# Recognition of a Desulfobacterales zinc transporter by a two-helix minibinder

The target was a zinc transporter from Desulfobacterales, or possibly one domain of it. Its binding site was a largely helical surface, where aliphatic and aromatic side chains lay among histidines and charged groups.

Target sequence: MPHDHDHHHDHHHSHDHSHSHDHDHHNDSAPLSLKEQLTTLLGHWVDHNEAHKGNYLTWAERARGGGYDGVSDLLKEIVGLTESVTERLKKAQKEIDTAP

Starting binder, 81 residues: GEDEGDGDDEDRELLEEIQAALEEQIADMDEAFGDIEAAIDQYFPDNPELADRIKEFLTEAQKDLRRRAEKLEDEIEEAEE

All structures, and the effect of every mutation, came from computational prediction rather than measurement. Each variant was built on and compared with the best design up to that point, called the template.

## 1. A21Y and E75F

Pairing A21Y in helix 1 with E75F in helix 2 left predicted binding about the same. Where alanine had met only target W59, tyrosine also reached Y56 and hydrogen-bonded to H52 and N55. Phenylalanine kept the glutamate's contacts with target G70 and L74 and added V71. The wider contact brought no evident advantage, and the starting design remained the template.

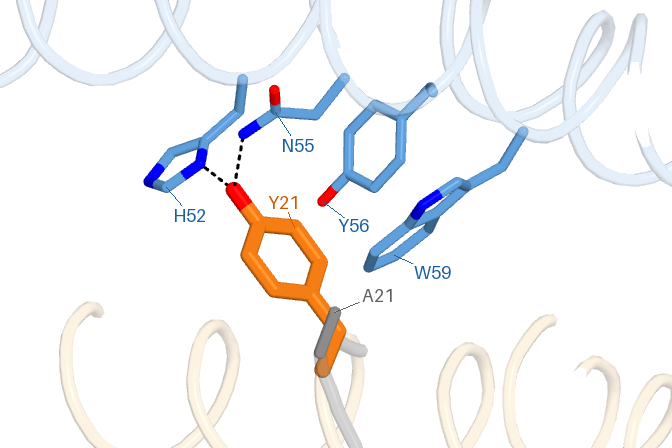
A21Y beside target H52, N55, Y56 and W59, with the old side chain gray, the new one orange and target residues blue. Dashes in these pictures mark polar contacts in a single prediction; a bond that most other predictions lack is treated as absent in the text.

## 2. A32N and L58I

The variant carrying A32N in helix 1 and L58I in helix 2 was predicted to bind better. Both positions lay against target W45 before and after, but isoleucine also reached L89, suggesting that its branching suited this hydrophobic patch. Elsewhere, binder E17 gained a hydrogen bond to target W59. Neither mutation was tested alone, and both entered the template.

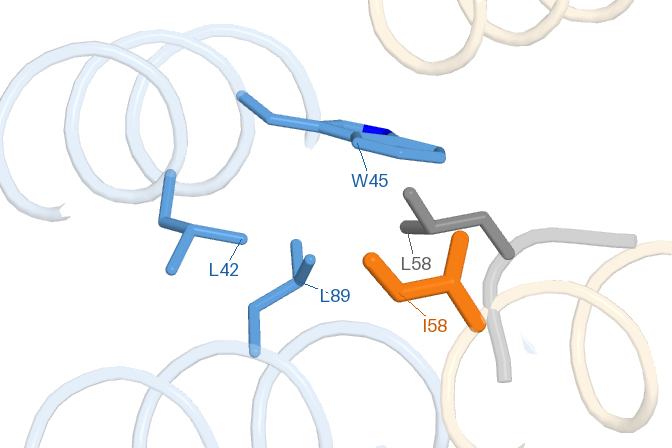
L58I with target L42, W45 and L89.

## 3. I18L and K71Y

Introducing I18L in helix 1 and K71Y in helix 2 gave a predicted loss. The new side chains kept the old partners: target W59 and L75 for position 18, and target L74 for position 71. However, binder E17 lost its hydrogen bond to target W59, and binder E75 left target G70 and V71, so the cost may have been indirect.

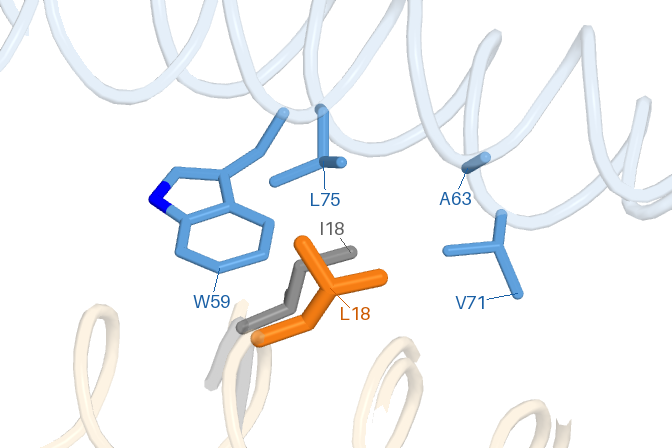
I18L among target W59, A63, V71 and L75.

## 4. D11H and F57V

With D11H in helix 1 and F57V in helix 2, the design was less likely to bind, by the model. Histidine preserved the aspartate's hydrogen bond to target Y68. Phenylalanine had spread over target K91, A92 and E95, with a backbone hydrogen bond to R88, whereas valine touched only R88. The smaller footprint was a plausible cause, although the mutations were not separated.

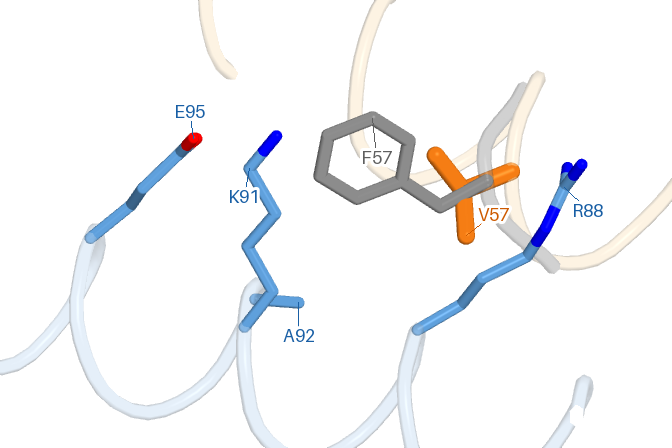
F57V with target R88, K91, A92 and E95.

## 5. L72M

L72M in helix 2 made no appreciable difference to predicted binding. Methionine retained the leucine's contacts with target V71, L74 and L75 but missed I78. This aliphatic cluster apparently tolerated another nonpolar side chain of similar size. The template kept leucine.

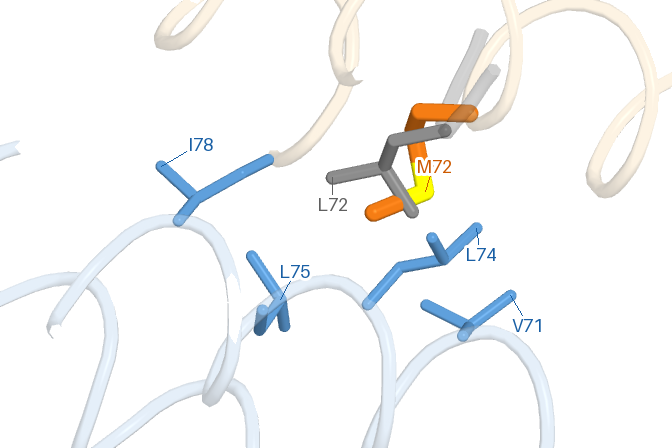
L72M against target V71, L74, L75 and I78.

## 6. L22Y

A predicted loss followed L22Y in helix 1. Leucine had bridged target Y56 and I78, while tyrosine met only Y56. Binder L72 also parted from target I78, and binder E17 lost its hydrogen bond to target W59. The rigid ring may have fitted poorly enough to disturb nearby packing.

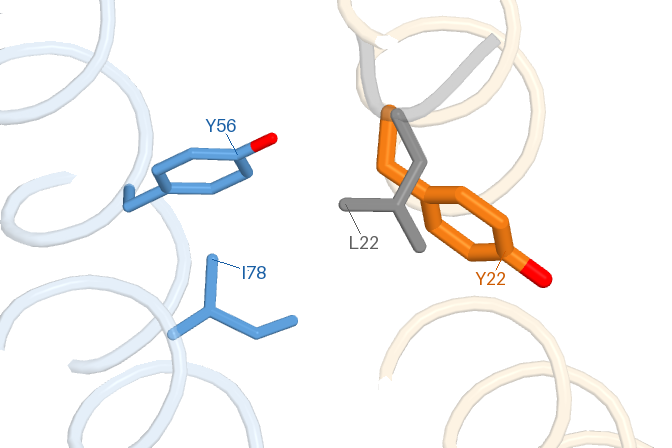
L22Y near target Y56 and I78.

## 7. L14R and E24L

The helix 1 variant with L14R and E24L was predicted to bind worse. Binder L14 had rested on target W59, R62 and A63; arginine kept only R62, hydrogen-bonding to its backbone. Binder D11 and E17 also lost their hydrogen bonds to the target. Position 24 had merely grazed target H52 and now had no stable partner, making lost nonpolar packing at position 14 the likelier, though unproven, cause.

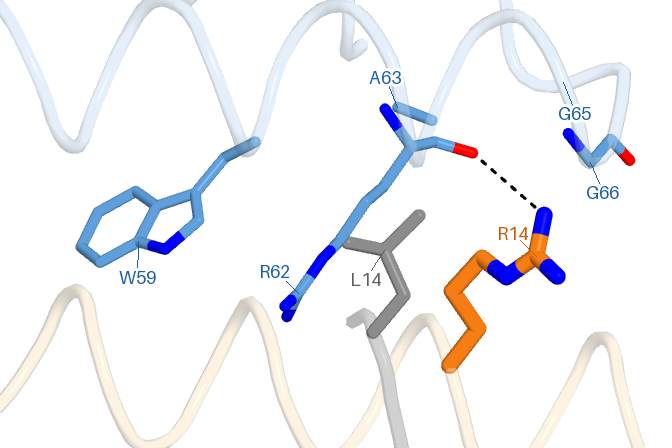
L14R with target W59, R62, A63, G65 and G66.

## 8. F33Y and E75Q

Predicted binding was essentially unchanged by F33Y in helix 1 together with E75Q in helix 2. Tyrosine only brushed target W45, against which phenylalanine had packed. Glutamine kept target L74 but gave up G70 and V71. The thinner contacts did not explain the neutral outcome, and neither mutation was retained.

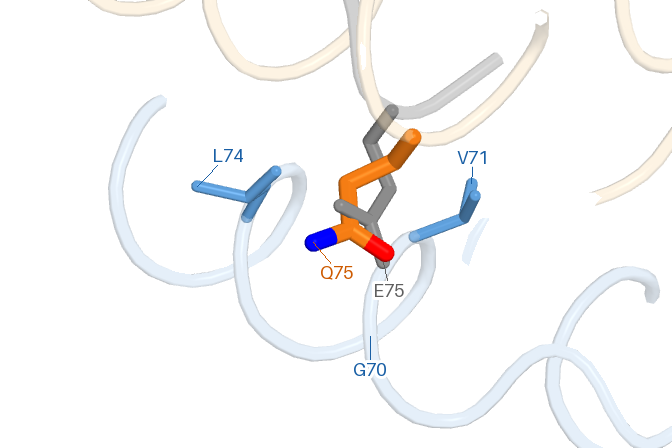
E75Q in the double variant, with target G70, V71 and L74.

## 9. E75Q

On its own, E75Q produced a predicted loss. Glutamine stayed against target G70 and L74 and exchanged packing with V71 for a hydrogen bond to its backbone. Farther away, binder E17 lost its hydrogen bond to target W59, and binder F57 left target A92. Why the same mutation had been tolerated alongside F33Y was unclear.

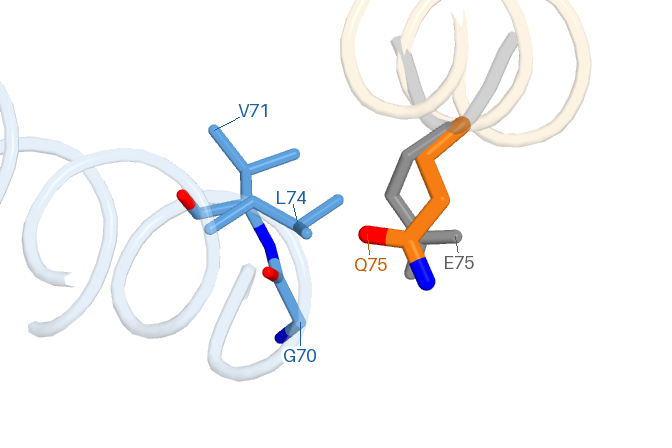
E75Q alone, with target G70, V71 and L74.

## 10. E75I

E75I made the design less likely to bind, by the model. Of the glutamate's target partners, G70, V71 and L74, isoleucine retained only L74, and the hydrogen bond from binder E17 to target W59 again disappeared. Together with the neutral variant containing E75F, this suggested that added hydrophobicity offered little here, despite the nonpolar neighbors.

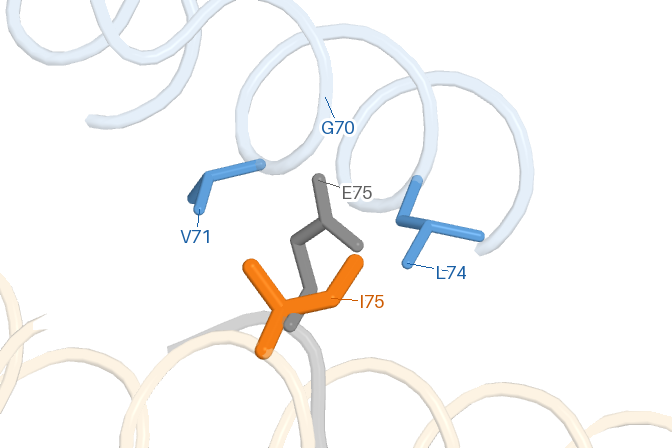
E75I beside target G70, V71 and L74.

## 11. L50R

L50R, early in helix 2, brought a large predicted gain. Leucine had scarcely reached target E95 and A99. The longer, positively charged arginine formed a salt bridge with E95 and lay against A99. Binder Y43 also gained contact with target K35 and I96, although binder I54 left target A92 and I96. Replacing a marginal contact with a complementary charge probably drove the gain, and R50 joined the template.

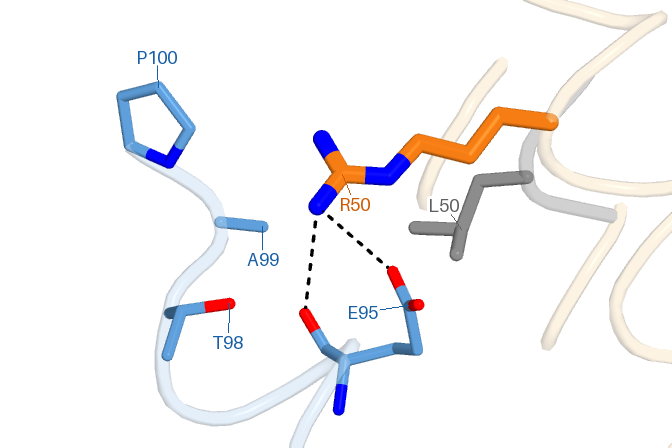
L50R with target E95, T98, A99 and P100.

## 12. D35Q

The D35Q variant, altered in helix 1, was predicted to bind about as well as the template. Aspartate and glutamine both leaned on target L41, a contact that apparently did not depend on charge. The mutation was not carried forward.

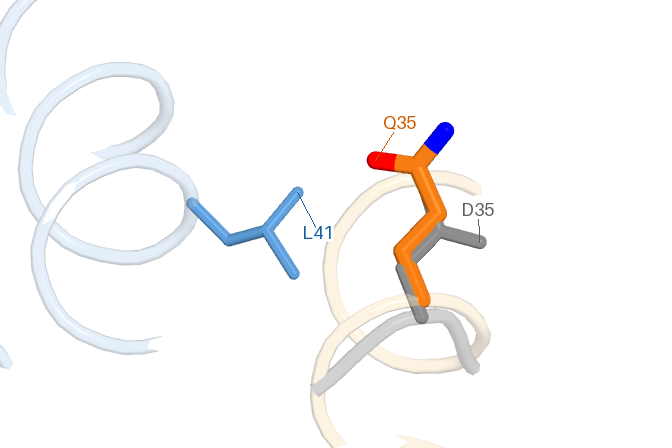
D35Q next to target L41.

## 13. F44Y

F44Y, in the loop between the binder's helices, gave neither a predicted gain nor a loss. Phenylalanine had contacted target A99, while tyrosine skimmed E95, I96 and A99. The added hydroxyl found no hydrogen-bond partner on the target, and the template kept phenylalanine.

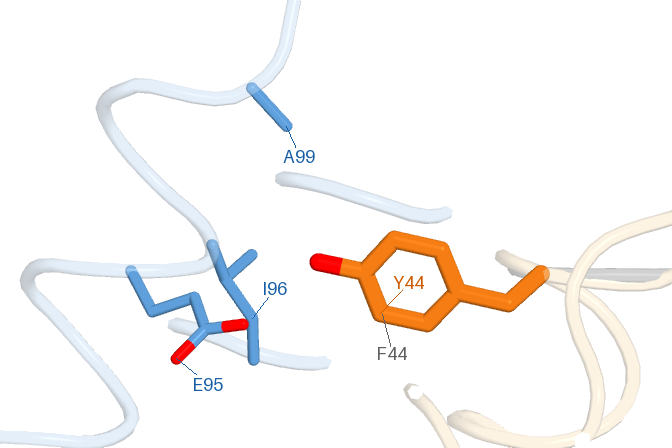
F44Y near target E95, I96 and A99.

## 14. D11G and R68L

Combining D11G in helix 1 with R68L in helix 2 led to a large predicted loss. Glycine gave up the aspartate's hydrogen bond and most of its contact with target Y68. Leucine still met target E77, I78 and L81, but lacked the arginine's reach to L74 and its salt bridge with E77. Either missing polar link could have mattered, as could glycine's low helix propensity.

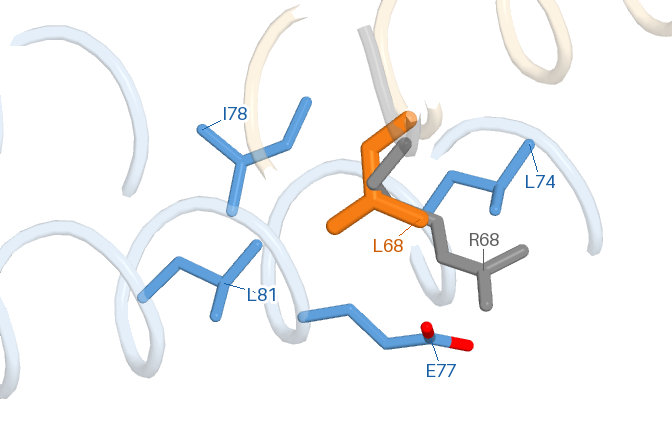
R68L with target L74, E77, I78 and L81.

## 15. Q25H

With Q25H in helix 1, the design was more likely to bind, by the model. Glutamine had packed against target H52 and Y56 and hydrogen-bonded to Y56 and T82. Histidine preserved that packing and the bond to Y56, and now rested against T82 without bonding to it. A flat ring able to hydrogen-bond may have suited this partly polar, aromatic patch. H25 was carried into the template.

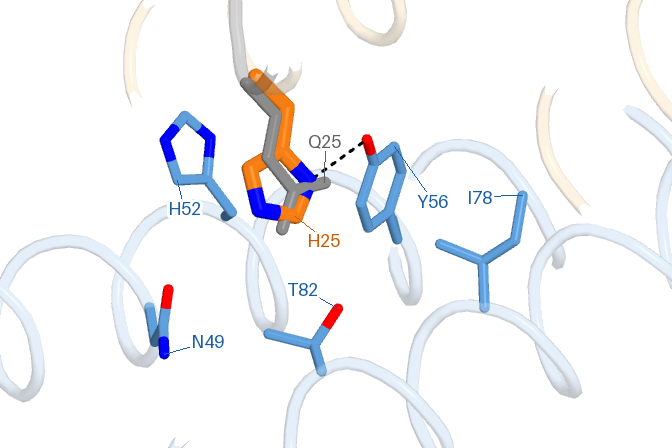
Q25H among target N49, H52, Y56, I78 and T82.

## 16. A61M and Q62A

The variant with adjacent helix 2 mutations A61M and Q62A was predicted to bind far worse. Methionine added target S84 to the alanine's contacts with V85 and R88. Shortening residue 62 removed its contact with target W45, leaving a faint touch on V85. Crowding at position 61 and lost tryptophan packing at position 62 were both possible explanations.

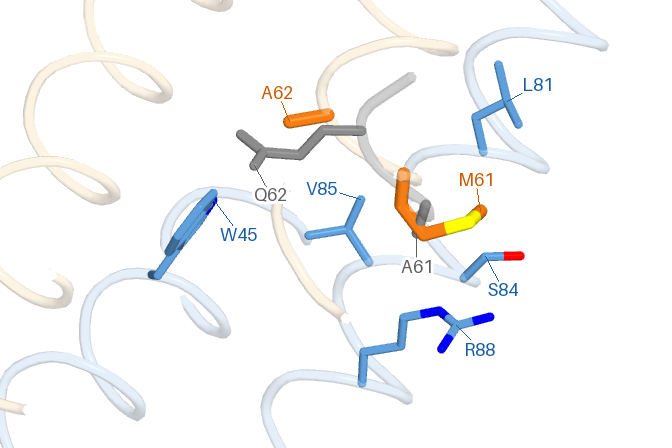
A61M and Q62A with target W45, L81, S84, V85 and R88.

## 17. I58Q

A large predicted loss resulted from I58Q in helix 2. Glutamine still touched target W45 but no longer reached L89. Binder M29 also left target W45, and binder F57 lost its backbone hydrogen bond to target R88 and its contact with K91. A polar amide was probably costly in a hydrophobic site that had accommodated both leucine and isoleucine.

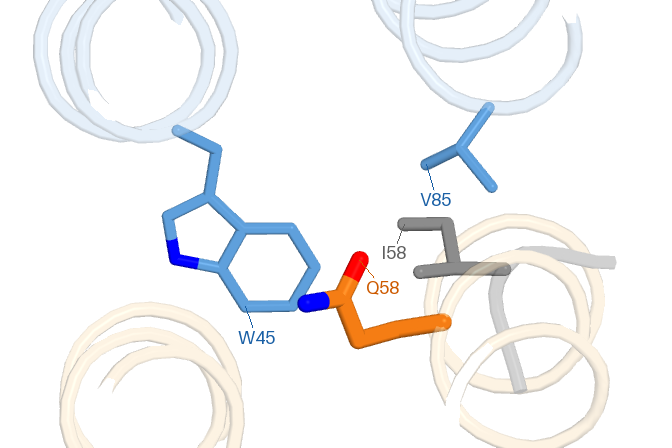
I58Q with target W45 and V85, the old binder superimposed on the new pose.

## 18. L22E and L72S

L22E in helix 1 and L72S in helix 2 together gave a predicted loss. Glutamate lay against target L75 and I78, where leucine in this template had only grazed Y56 and I78. Serine kept target L74 but abandoned V71, L75 and I78. A charge beside nonpolar groups and reduced cover for the aliphatic cluster could each have contributed, and neither mutation was kept.

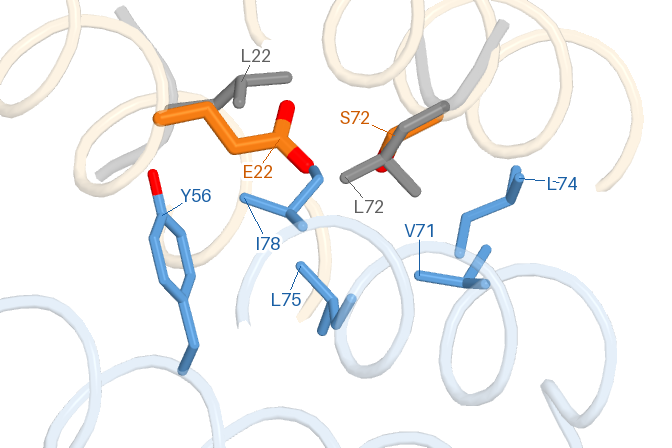
L22E and L72S with target Y56, V71, L74, L75 and I78.

## The final design

The best design was variant 15, carrying A32N, L58I, L50R and Q25H. It was predicted to bind far better than the starting binder, and its interface was modelled with confidence.

Final sequence: GEDEGDGDDEDRELLEEIQAALEEHIADMDENFGDIEAAIDQYFPDNPERADRIKEFITEAQKDLRRRAEKLEDEIEEAEE

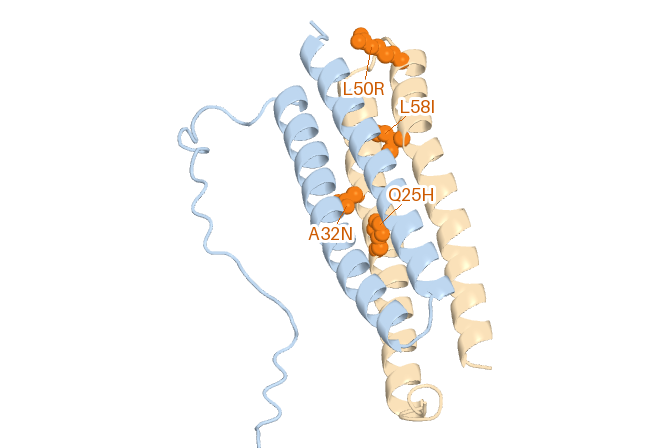
The final complex, with the target pale blue, the binder pale orange and side chains that differ from the start as orange spheres.

## What this target wanted from a binder

The predictions favored a hydrophobic core around target W45, which was covered by binder M29, N32, F33, I36, I58 and Q62. Position 58 gave the clearest case for an aliphatic side chain, with isoleucine spanning target W45 and L89. Nonpolar packing continued through binder L14 and I18 on target W59, binder F57 along target R88 and K91, and leucine or methionine at position 72 against target V71, L74 and L75.

Among polar residues, the predictions favored arginine at binder position 50, opposite target E95, and histidine at position 25, against target H52, Y56 and T82. Each was supported by a single mutation. The hydrogen bond from binder D11 to target Y68 and the salt bridge from binder R68 to target E77 also appeared worth keeping, although the evidence came from paired mutations.

The predictions disfavored glutamine at binder position 58, tyrosine at 22, and glutamine or isoleucine alone at 75. Paired mutations argued less directly against charge at 14 or 22, bulk at 61, and smaller side chains at 57, 62 or 72. Conservative changes at 35 and 44 were tolerated but brought no predicted gain.